Q: The target is an MmcQ/YjbR family DNA-binding protein from Actinomadura.

Its sequence is: MSREMVVLSRQQPDLAVLPELVASASGTDLKVGGPYVFDAQDRLLLHVREPVLVTVPGEVQRLLGLPIEEPVWWVELHAATDPAEAERIARHCADAFAAQHDGTVWSESGK

The starting nanobody, numbered sequentially along its chain, is: QVQLQESGGGLVQAGGSLRLSCAASGNVFRDPFMGWYRQAPGKEREFVAAIDDRGYTKYADSVKGRFTISRDNAKNTVYLQMNSLKPEDTAVYYCASGENEYWGQGTQVTVSS

Folding the sequences together gives this model.
């Protein structure tokens, strides 16, 4: 099963920065193609979905339990469950993506 | 659940062509990325090609220029056109979806010299 993280930001995120974010991840030789990240064996590790602007008041609170005022940009990151490094890479990318856009990260397992 | 069914494998002489199909059923729209992997006897499964629902494609270096992946979204079917086949392409070819969560049973491709 994939693992999900959401980056929420007031600034419109730019997926073109994904190669830079992946390059800063430690411990692994990774490949980026479009919105996807692969390992050295070309297995899919991470899919970064297209950013969506959420405008409905209260929607983020309803979905994620976060008291964030809309409008806000919503970017989903879906990580493979195998290899185990996929979750670490996804969290690194989510944190870096949020930092670059003054945003917040939500995750299924760690909020 | 996603179910994947490969077809189109067989025996072909070097330099020949085959077209593989992978028909997907079930709830496939959640994970649009589908791909082909292959495994030769005594070797690890290796990536061949992949395509998403918007036309992004990726190929292993060993097949670039010889293989073409395509997709019919209305039929939830992915095709692998394999041209200029070489004996080293001999393997069982597997279709995968759902971030490699769902796999077909495989189809044998044998390329004779």
């Amino acid at each position: 099963m994939s693992r999900e993280m959401v980056v929420l930001s007031r600034q419109q995120p730019d997926l073109a920065v994904l190669p830079e974010l992946v390059a800063s991840a430690s411990g692994t030789d990774l490949k980026v193609g479009g919105p996807y990240v692969f390992d050295a064996q070309d297995r899919l590790l991470l899919h970064v979905r297209e950013p969506v602007l959420v405008t409905v008041p209260g929607e983020v609170q309803r979905l994620l339990g976060l008291p964030i005022e809309e409008p806000v940009w919503w970017v989903e990151l879906h990580a493979a469950t195998d290899p185990a490094e996929a979750e670490r890479i996804a969290r690194h990318c989510a944190d870096a993506f949020a930092a670059q856009h003054d945003g917040t990260v939500w995750s299924e397992s760690g909020k | 659940q996603v179910q994947l069914q490969e077809s189109g494998g067989g025996l072909v002489q070097a330099g020949g062509s085959l077209r593989l199909s992978c028909a997907a059923s079930g709830n496939v729209f959640r994970d649009p990325f589908m791909g082909w992997y292959r495994q030769a006897p005594g070797k690890e499964r290796e990536f061949v090609a992949a395509i998403d629902d918007r036309g992004y494609t990726k190929y292993a270096d060993s097949v670039k220029g010889r293989f073409t992946i395509s997709r019919d979204n209305a039929k939830n079917t992915v095709y692998l056109q394999m041209n200029s086949l070489k004996p080293e392409d001999t393997a069982v070819y597997y279709c995968a979806s759902g971030e490699n969560e769902y796999w077909g049973q495989g189809t044998q491709v044998t390329v004779s010299s």

A: All structures and binding changes here are computer predictions, not laboratory measurements.

Q: What happens with isoleucine in place of Tyr56 and methionine in place of Glu99 in the binder?

A: Tyr56, in CDR2, rests against target Gly33 and Tyr36, and Glu99, in CDR3, against target Leu44. Computed binding goes up, making this mutant the running best. The pose shifts, and Ile56 meets target Pro35 and forms a backbone hydrogen bond with Tyr36. Met99 nestles among target Leu44, Leu46, His47, His78, Ala79 and Ala80, bonding backbone to backbone with Thr81. This largely nonpolar patch probably suits methionine better than a carboxylate, though either change could contribute.

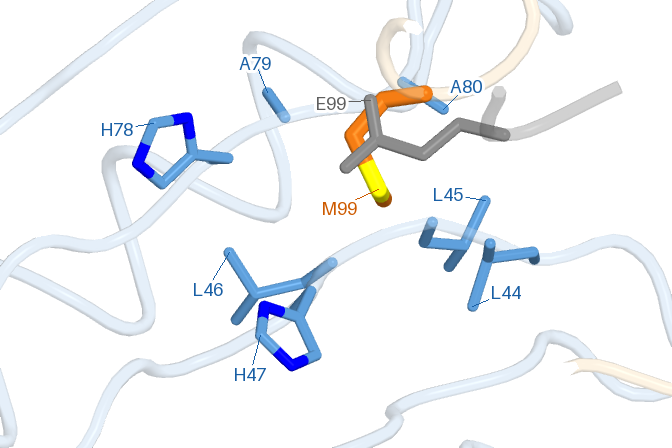
Methionine in place of Glu99, with the old side chain gray, the new one orange, and target residues including Leu44, His47 and His78 blue. These views use one predicted model apiece and draw its polar contacts as dashes; the text goes by what most predictions agree on, which may be fewer bonds.

Q: And valine in place of Ile51?

A: Ile51 only grazes target Tyr36. Computed binding goes down, so isoleucine stays. Valine grazes the same ring, while the salt bridge from binder Arg30 to target Glu4 disappears. The local contacts do not explain the decline.

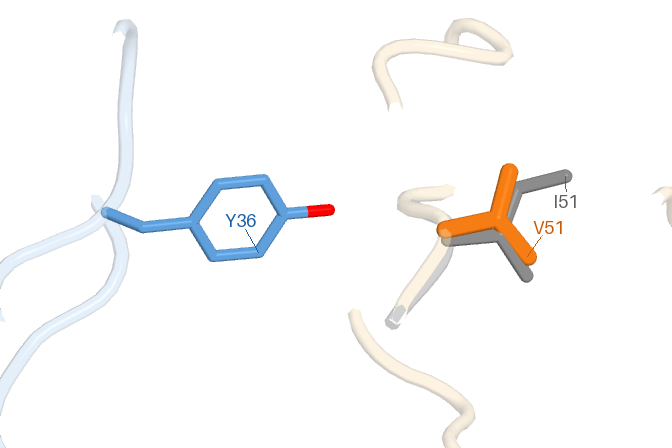
Valine in place of Ile51, beside target Tyr36.

Q: What about glutamate in place of Met99 with phenylalanine in place of Asn100?

A: Met99 fills the patch around target Leu44 and His78, and both binder residues hydrogen-bond to target Thr81. Computed binding goes down sharply, and no reliable pose emerges. Putting charge back into that patch is a plausible cause, but the phenylalanine may also matter.

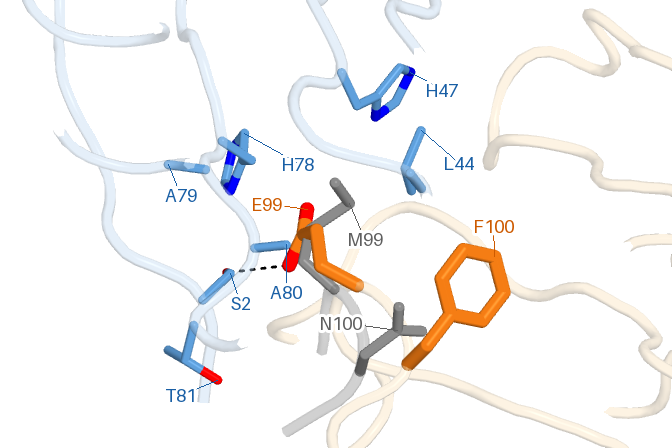
Glutamate in place of Met99 and phenylalanine in place of Asn100, with target Leu44, His78 and Thr81.

Q: How does the binder fare with glutamate in place of Phe33 and glutamine in place of Met99?

A: Phe33, in CDR1, touches target Tyr36 and Leu44, next to the patch holding binder Met99. This pair sends computed binding far down, leaving the binder's placement uncertain. Both changes make hydrophobic side chains polar, which probably makes them costlier to bury.

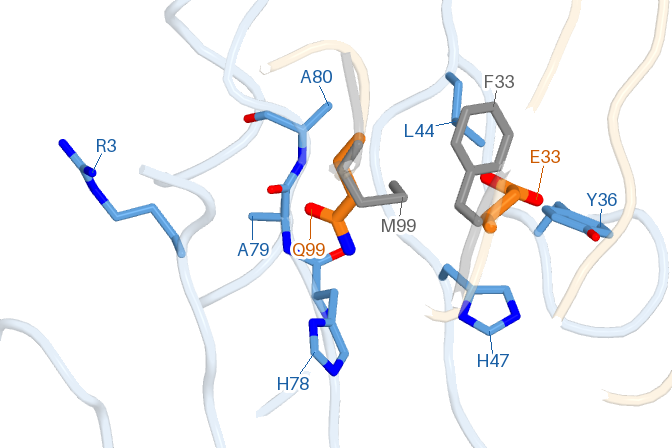
Glutamate in place of Phe33 and glutamine in place of Met99, overlaid on the earlier pose near target Tyr36, Leu44 and His78.

Q: Suppose the binder has leucine in place of Asp31 and isoleucine in place of Glu101?

A: Asp31 has no consistent partner, and Glu101 touches target Thr81. Computed binding goes down a long way. Leu31 also finds no partner and Ile101 keeps the contact, but binder Arg30 loses its salt bridge and Met99 its backbone bond to target Thr81. The harm may be indirect, through altered loop positions.

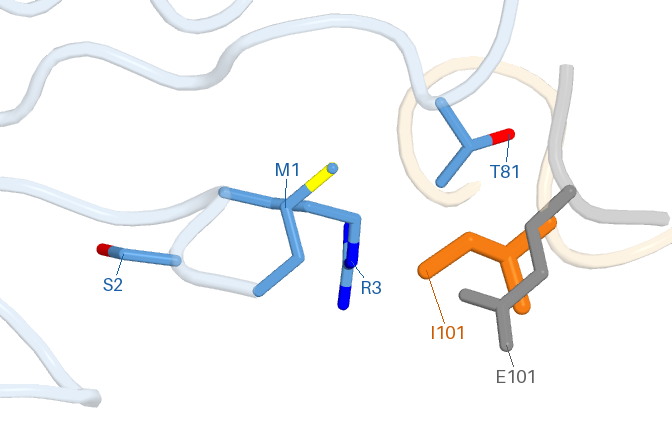
Isoleucine in place of Glu101, near target Arg3 and Thr81.

Q: What comes of tryptophan in place of Ala50 and phenylalanine in place of Ile56?

A: Ala50 sits against target Tyr36, while Ile56 touches target Pro35 and bonds to Tyr36. Computed binding goes down. In a shifted pose, Trp50 meets target Phe38 and Phe56 meets target Tyr36, and binder Asp52 loses its hydrogen bond to target His47. The added bulk may push CDR2 out of position.

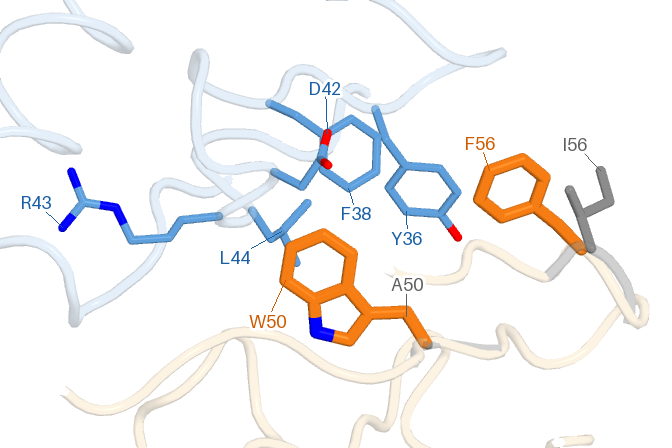
Tryptophan in place of Ala50 and phenylalanine in place of Ile56, near target Tyr36 and Phe38, with the old binder overlaid on the new pose.

Q: And tryptophan in place of Pro32?

A: Pro32 lies against target His47 and Arg49. With tryptophan, computed binding goes down. The indole keeps both partners and adds packing and a hydrogen bond with target His78, while binder Arg30 loses its salt bridge. Proline's rigidity may be worth more to CDR1 than the extra contact.

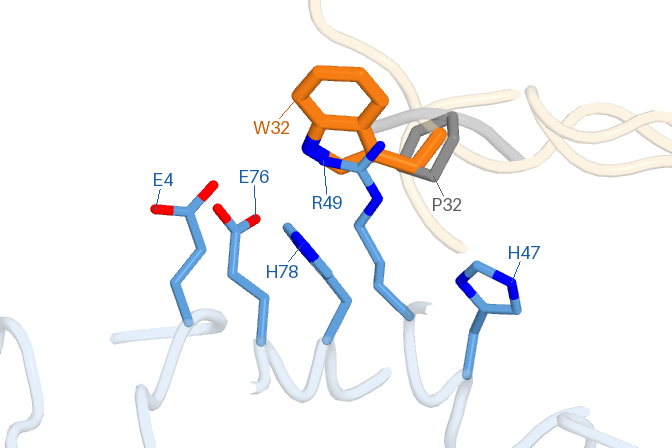
Tryptophan in place of Pro32, near target His47, Arg49 and His78.

Q: What does histidine in place of Ile56 do?

A: Ile56 has its contact with target Pro35 and its backbone bond with Tyr36. Computed binding goes up, and His56 joins the running best. Histidine keeps the same contacts, so they do not explain the gain. Binder Arg30 loses its salt bridge here too, which suggests that this loss alone is a poor explanation for the earlier declines.

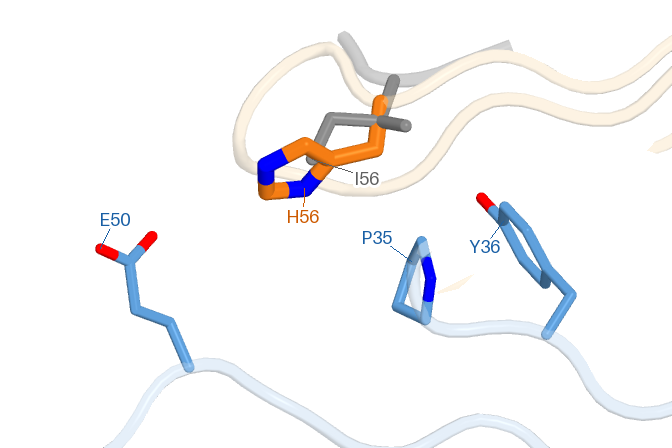
Histidine in place of Ile56, near target Pro35, Tyr36 and Glu50.

Q: How about asparagine in place of Phe33 and tyrosine in place of Arg54?

A: Phe33 leans on target Tyr36 and Leu44, and Arg54 forms a salt bridge with target Glu50. Computed binding goes up, so both changes carry forward. Asn33 touches and hydrogen-bonds to target Tyr36, and Tyr54 lies against target Glu50. Binder Glu101 gains contact with target Arg3, while His56 gives up its backbone bond. The small amide may suit the target's tyrosine, but neither change is tested alone.

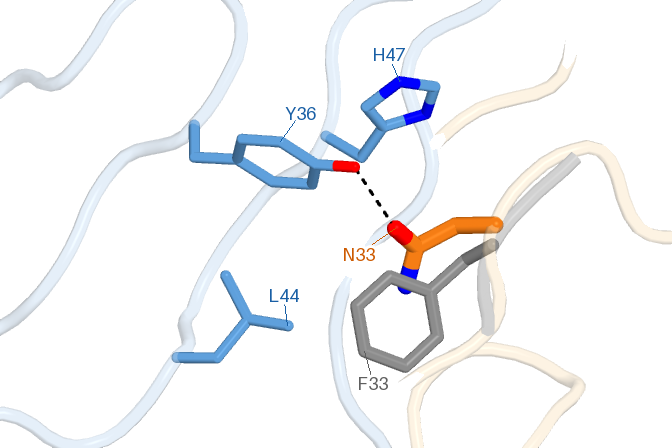
Asparagine in place of Phe33, near target Tyr36, Leu44 and His47.

Q: What follows from aspartate in place of Gly98?

A: Gly98 makes a backbone hydrogen bond with target Arg3. Computed binding goes down. Asp98 bonds to target Ser2 instead, and binder Met99 and Asn100 both lose their bonds to target Thr81. CDR3 seems to trade useful anchoring for contacts at the target's N-terminus.

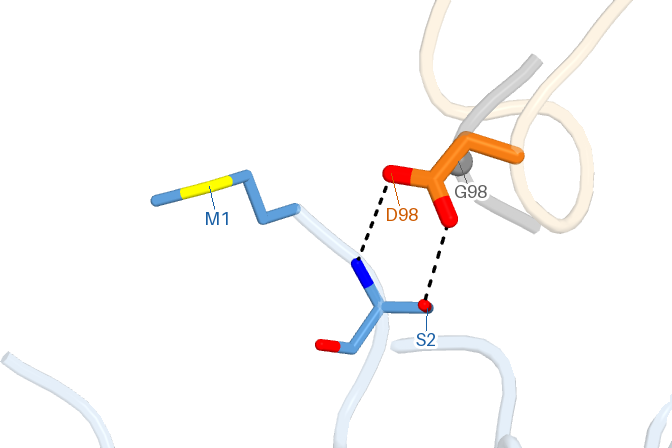
Aspartate in place of Gly98, beside target Met1 and Ser2.

Q: And tryptophan in place of Asp53?

A: Asp53 forms a salt bridge with target Arg49. This single change takes computed binding down steeply. Tryptophan finds no lasting contact, so the lost charge pair is the likely reason.

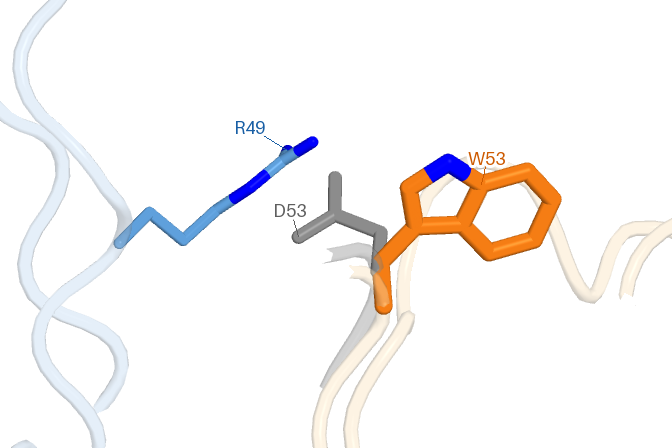
Tryptophan in place of Asp53, with target Arg49.

Q: What about a mutant with arginine in place of Tyr54 and alanine in place of Met99?

A: Tyr54 touches target Glu50, and Met99 spans the patch from target Leu44 to Ala80. Computed binding goes far down. Arg54 touches target Glu50 without its former salt bridge, and Ala99 reaches only target His78 and Ala80. Binder Gly98 and Asn100 lose their backbone bonds. Alanine is probably too short for the patch, though the arginine may share responsibility.

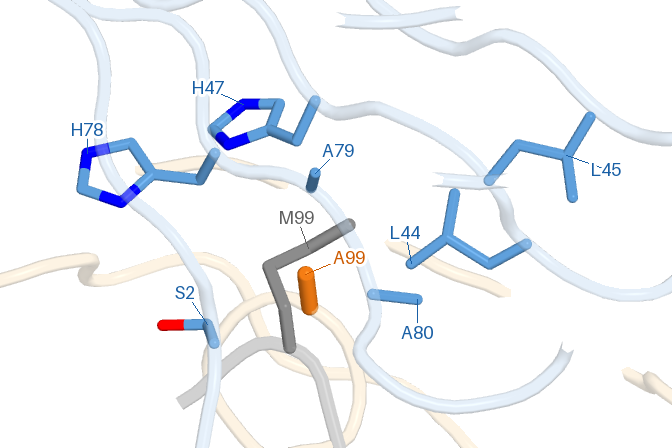
Alanine in place of Met99, near target Leu44, His78 and Ala80.

Q: How do methionine in place of His56 and glycine in place of Lys58 fare?

A: His56 touches target Pro35, while Lys58 stretches across target Gly33, Tyr36 and Phe38. Computed binding goes down. Met56 keeps the proline contact, but Gly58 hardly reaches the lysine's partners. Losing that long side chain beside the aromatic rings may be the larger cost.

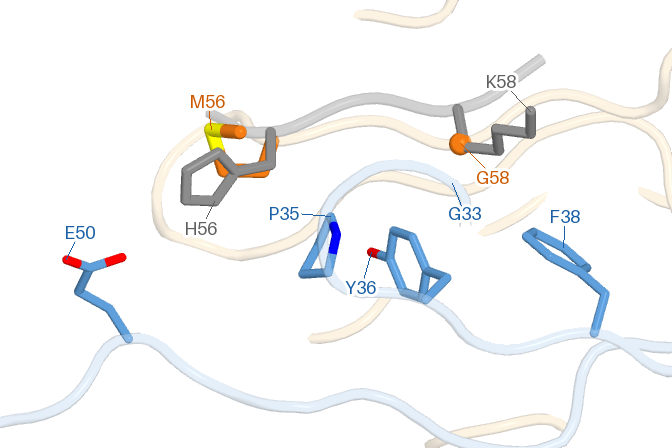
Methionine in place of His56 and glycine in place of Lys58, near target Pro35, Tyr36 and Phe38.

Q: And tyrosine in place of His56 with glutamate in place of Met99?

A: His56 rests on target Pro35, and Met99 occupies the patch around target Leu44. Restoring these starting residues brings computed binding down sharply. The pose shifts, with Tyr56 still on the proline, but Glu99 lacks methionine's contacts with target Leu46, Ala79 and Thr81. Again, the patch appears to prefer a nonpolar occupant.

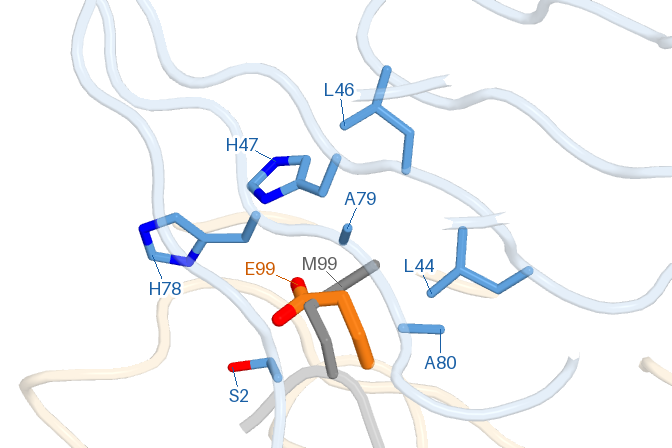
Glutamate in place of Met99, near target Leu44, His47 and His78.

Q: What happens with valine in place of Ala50 and phenylalanine in place of Asn100?

A: Ala50 touches target Tyr36, and Asn100 has a backbone bond with target Thr81. Computed binding goes down by a wide margin. Val50 keeps its contact and Phe100 meets target Leu44, but binder positions 99 to 101 lose their links to target Thr81. That loosening of CDR3 may be responsible, as may crowding by valine.

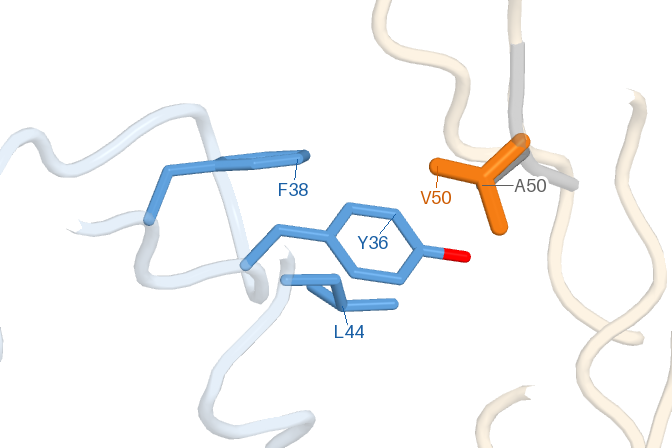
Valine in place of Ala50, near target Tyr36, Phe38 and Leu44.

Q: What about isoleucine in place of Asp52?

A: Asp52 has a backbone bond with target Tyr36, and touches and hydrogen-bonds to target His47. Computed binding goes far down, with no dependable pose. Isoleucine's side chain cannot hydrogen-bond, so a polar anchor is probably lost.

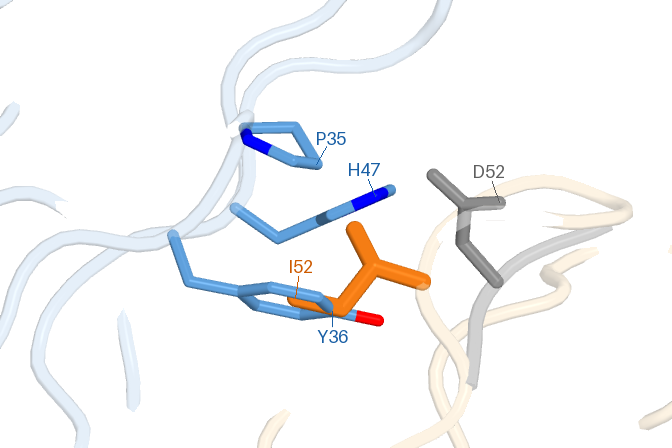
Isoleucine in place of Asp52, overlaid on the earlier pose near target Pro35, Tyr36 and His47.

Q: And leucine in place of Asp53 with aspartate in place of Tyr54?

A: Asp53 pairs with target Arg49, and Tyr54 lies on target Glu50. Computed binding goes down heavily. Leu53 touches the arginine and Asp54 takes over the salt bridge, but close to the negative charge of target Glu50. CDR3 also loses backbone bonds. Repulsion may make the relocated carboxylate a poor substitute.

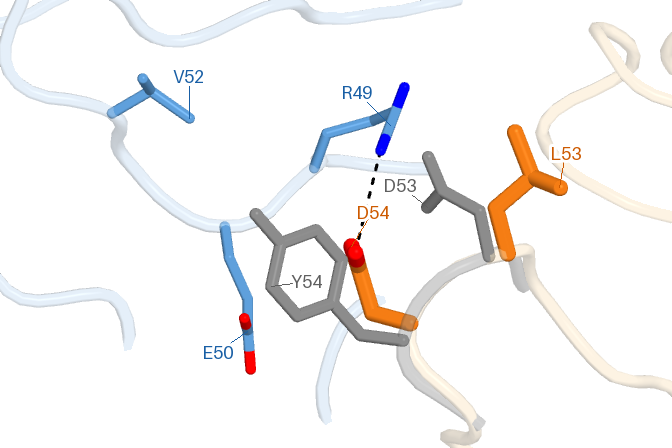
Leucine in place of Asp53 and aspartate in place of Tyr54, near target Arg49, Glu50 and Val52.

Q: What does glutamine in place of Ala50 do?

A: Ala50 sets its methyl group against target Tyr36. Computed binding goes down. Glutamine touches that ring too, but binder Asn33 no longer packs against it, and binder Gly98 and Met99 lose their backbone bonds. Space seems limited here, which also fits the tryptophan and valine mutants.

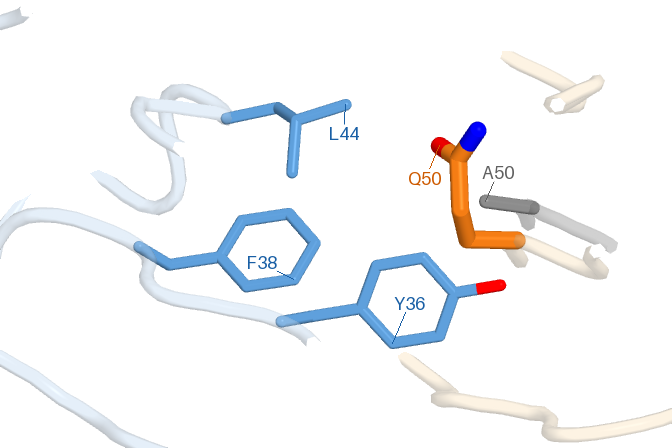
Glutamine in place of Ala50, near target Tyr36, Phe38 and Leu44.

Q: How about arginine in place of Tyr54 with glutamate in place of Met99?

A: Tyr54 contacts target Glu50, and Met99 fills the patch around target Leu44 and His78. Computed binding goes down sharply, and the pose is too uncertain to assign contacts. Charge in that patch is again a likely cause, though its effect cannot be separated from the arginine's.

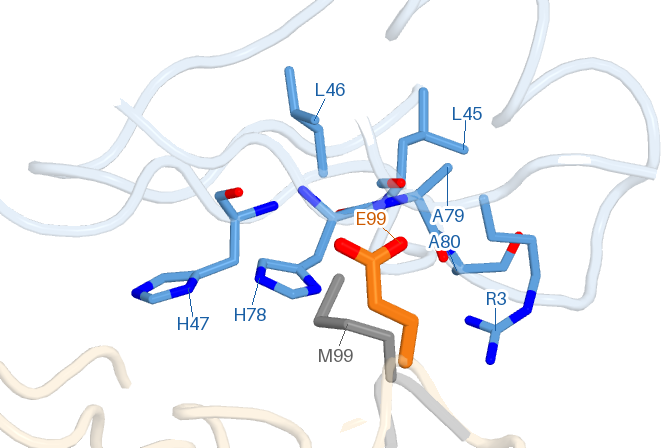
Glutamate in place of Met99, overlaid on the earlier pose near target Leu46, His47 and His78.

Q: Which design is best overall?

A: It is the one carrying Asn33, Tyr54, His56 and Met99, with a confidently predicted interface and computed binding far above the start.

Its sequence is: QVQLQESGGGLVQAGGSLRLSCAASGNVFRDPNMGWYRQAPGKEREFVAAIDDYGHTKYADSVKGRFTISRDNAKNTVYLQMNSLKPEDTAVYYCASGMNEYWGQGTQVTVSS

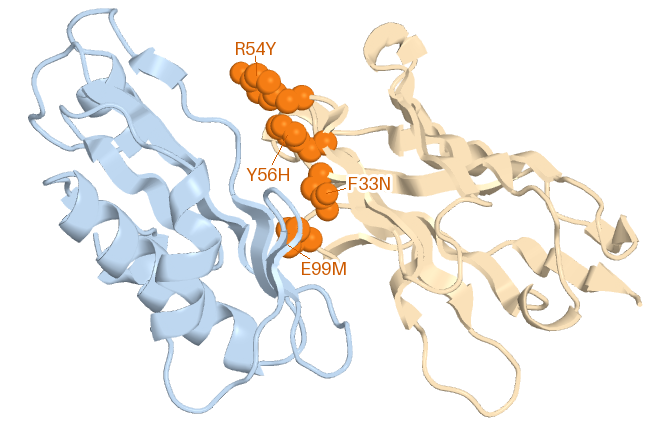
The whole final complex, with the target pale blue, the binder pale orange and side chains that differ from the start as orange spheres.

Q: What does this target want from a binder?

A: The predictions favor a long, nonpolar side chain at binder position 99, filling the patch formed by target Leu44, Leu46, His47 and His78 through Ala80. Every mutant that gives up Met99 has much lower computed binding, although each carries a second change. Around it, binder Gly98, Asn100 and Glu101 hold CDR3 against target Arg3 and Thr81.

In CDR2, they favor aspartates at 52 and 53, facing target His47 and Arg49 respectively, each supported by a single change. Around target Pro35, Tyr36 and Phe38, they favor a small Ala50, a long Lys58, and histidine over isoleucine at 56. Binder Asn33 and Tyr54 are favored as a pair, and Pro32 and Ile51 are worth keeping.

They argue against short, polar or charged residues at 99, hydrophobic replacements for the two aspartates, bulk at 32 or 50, and an acid beside target Glu50. They also disfavor new contacts that come at the expense of CDR3's backbone hydrogen bonds.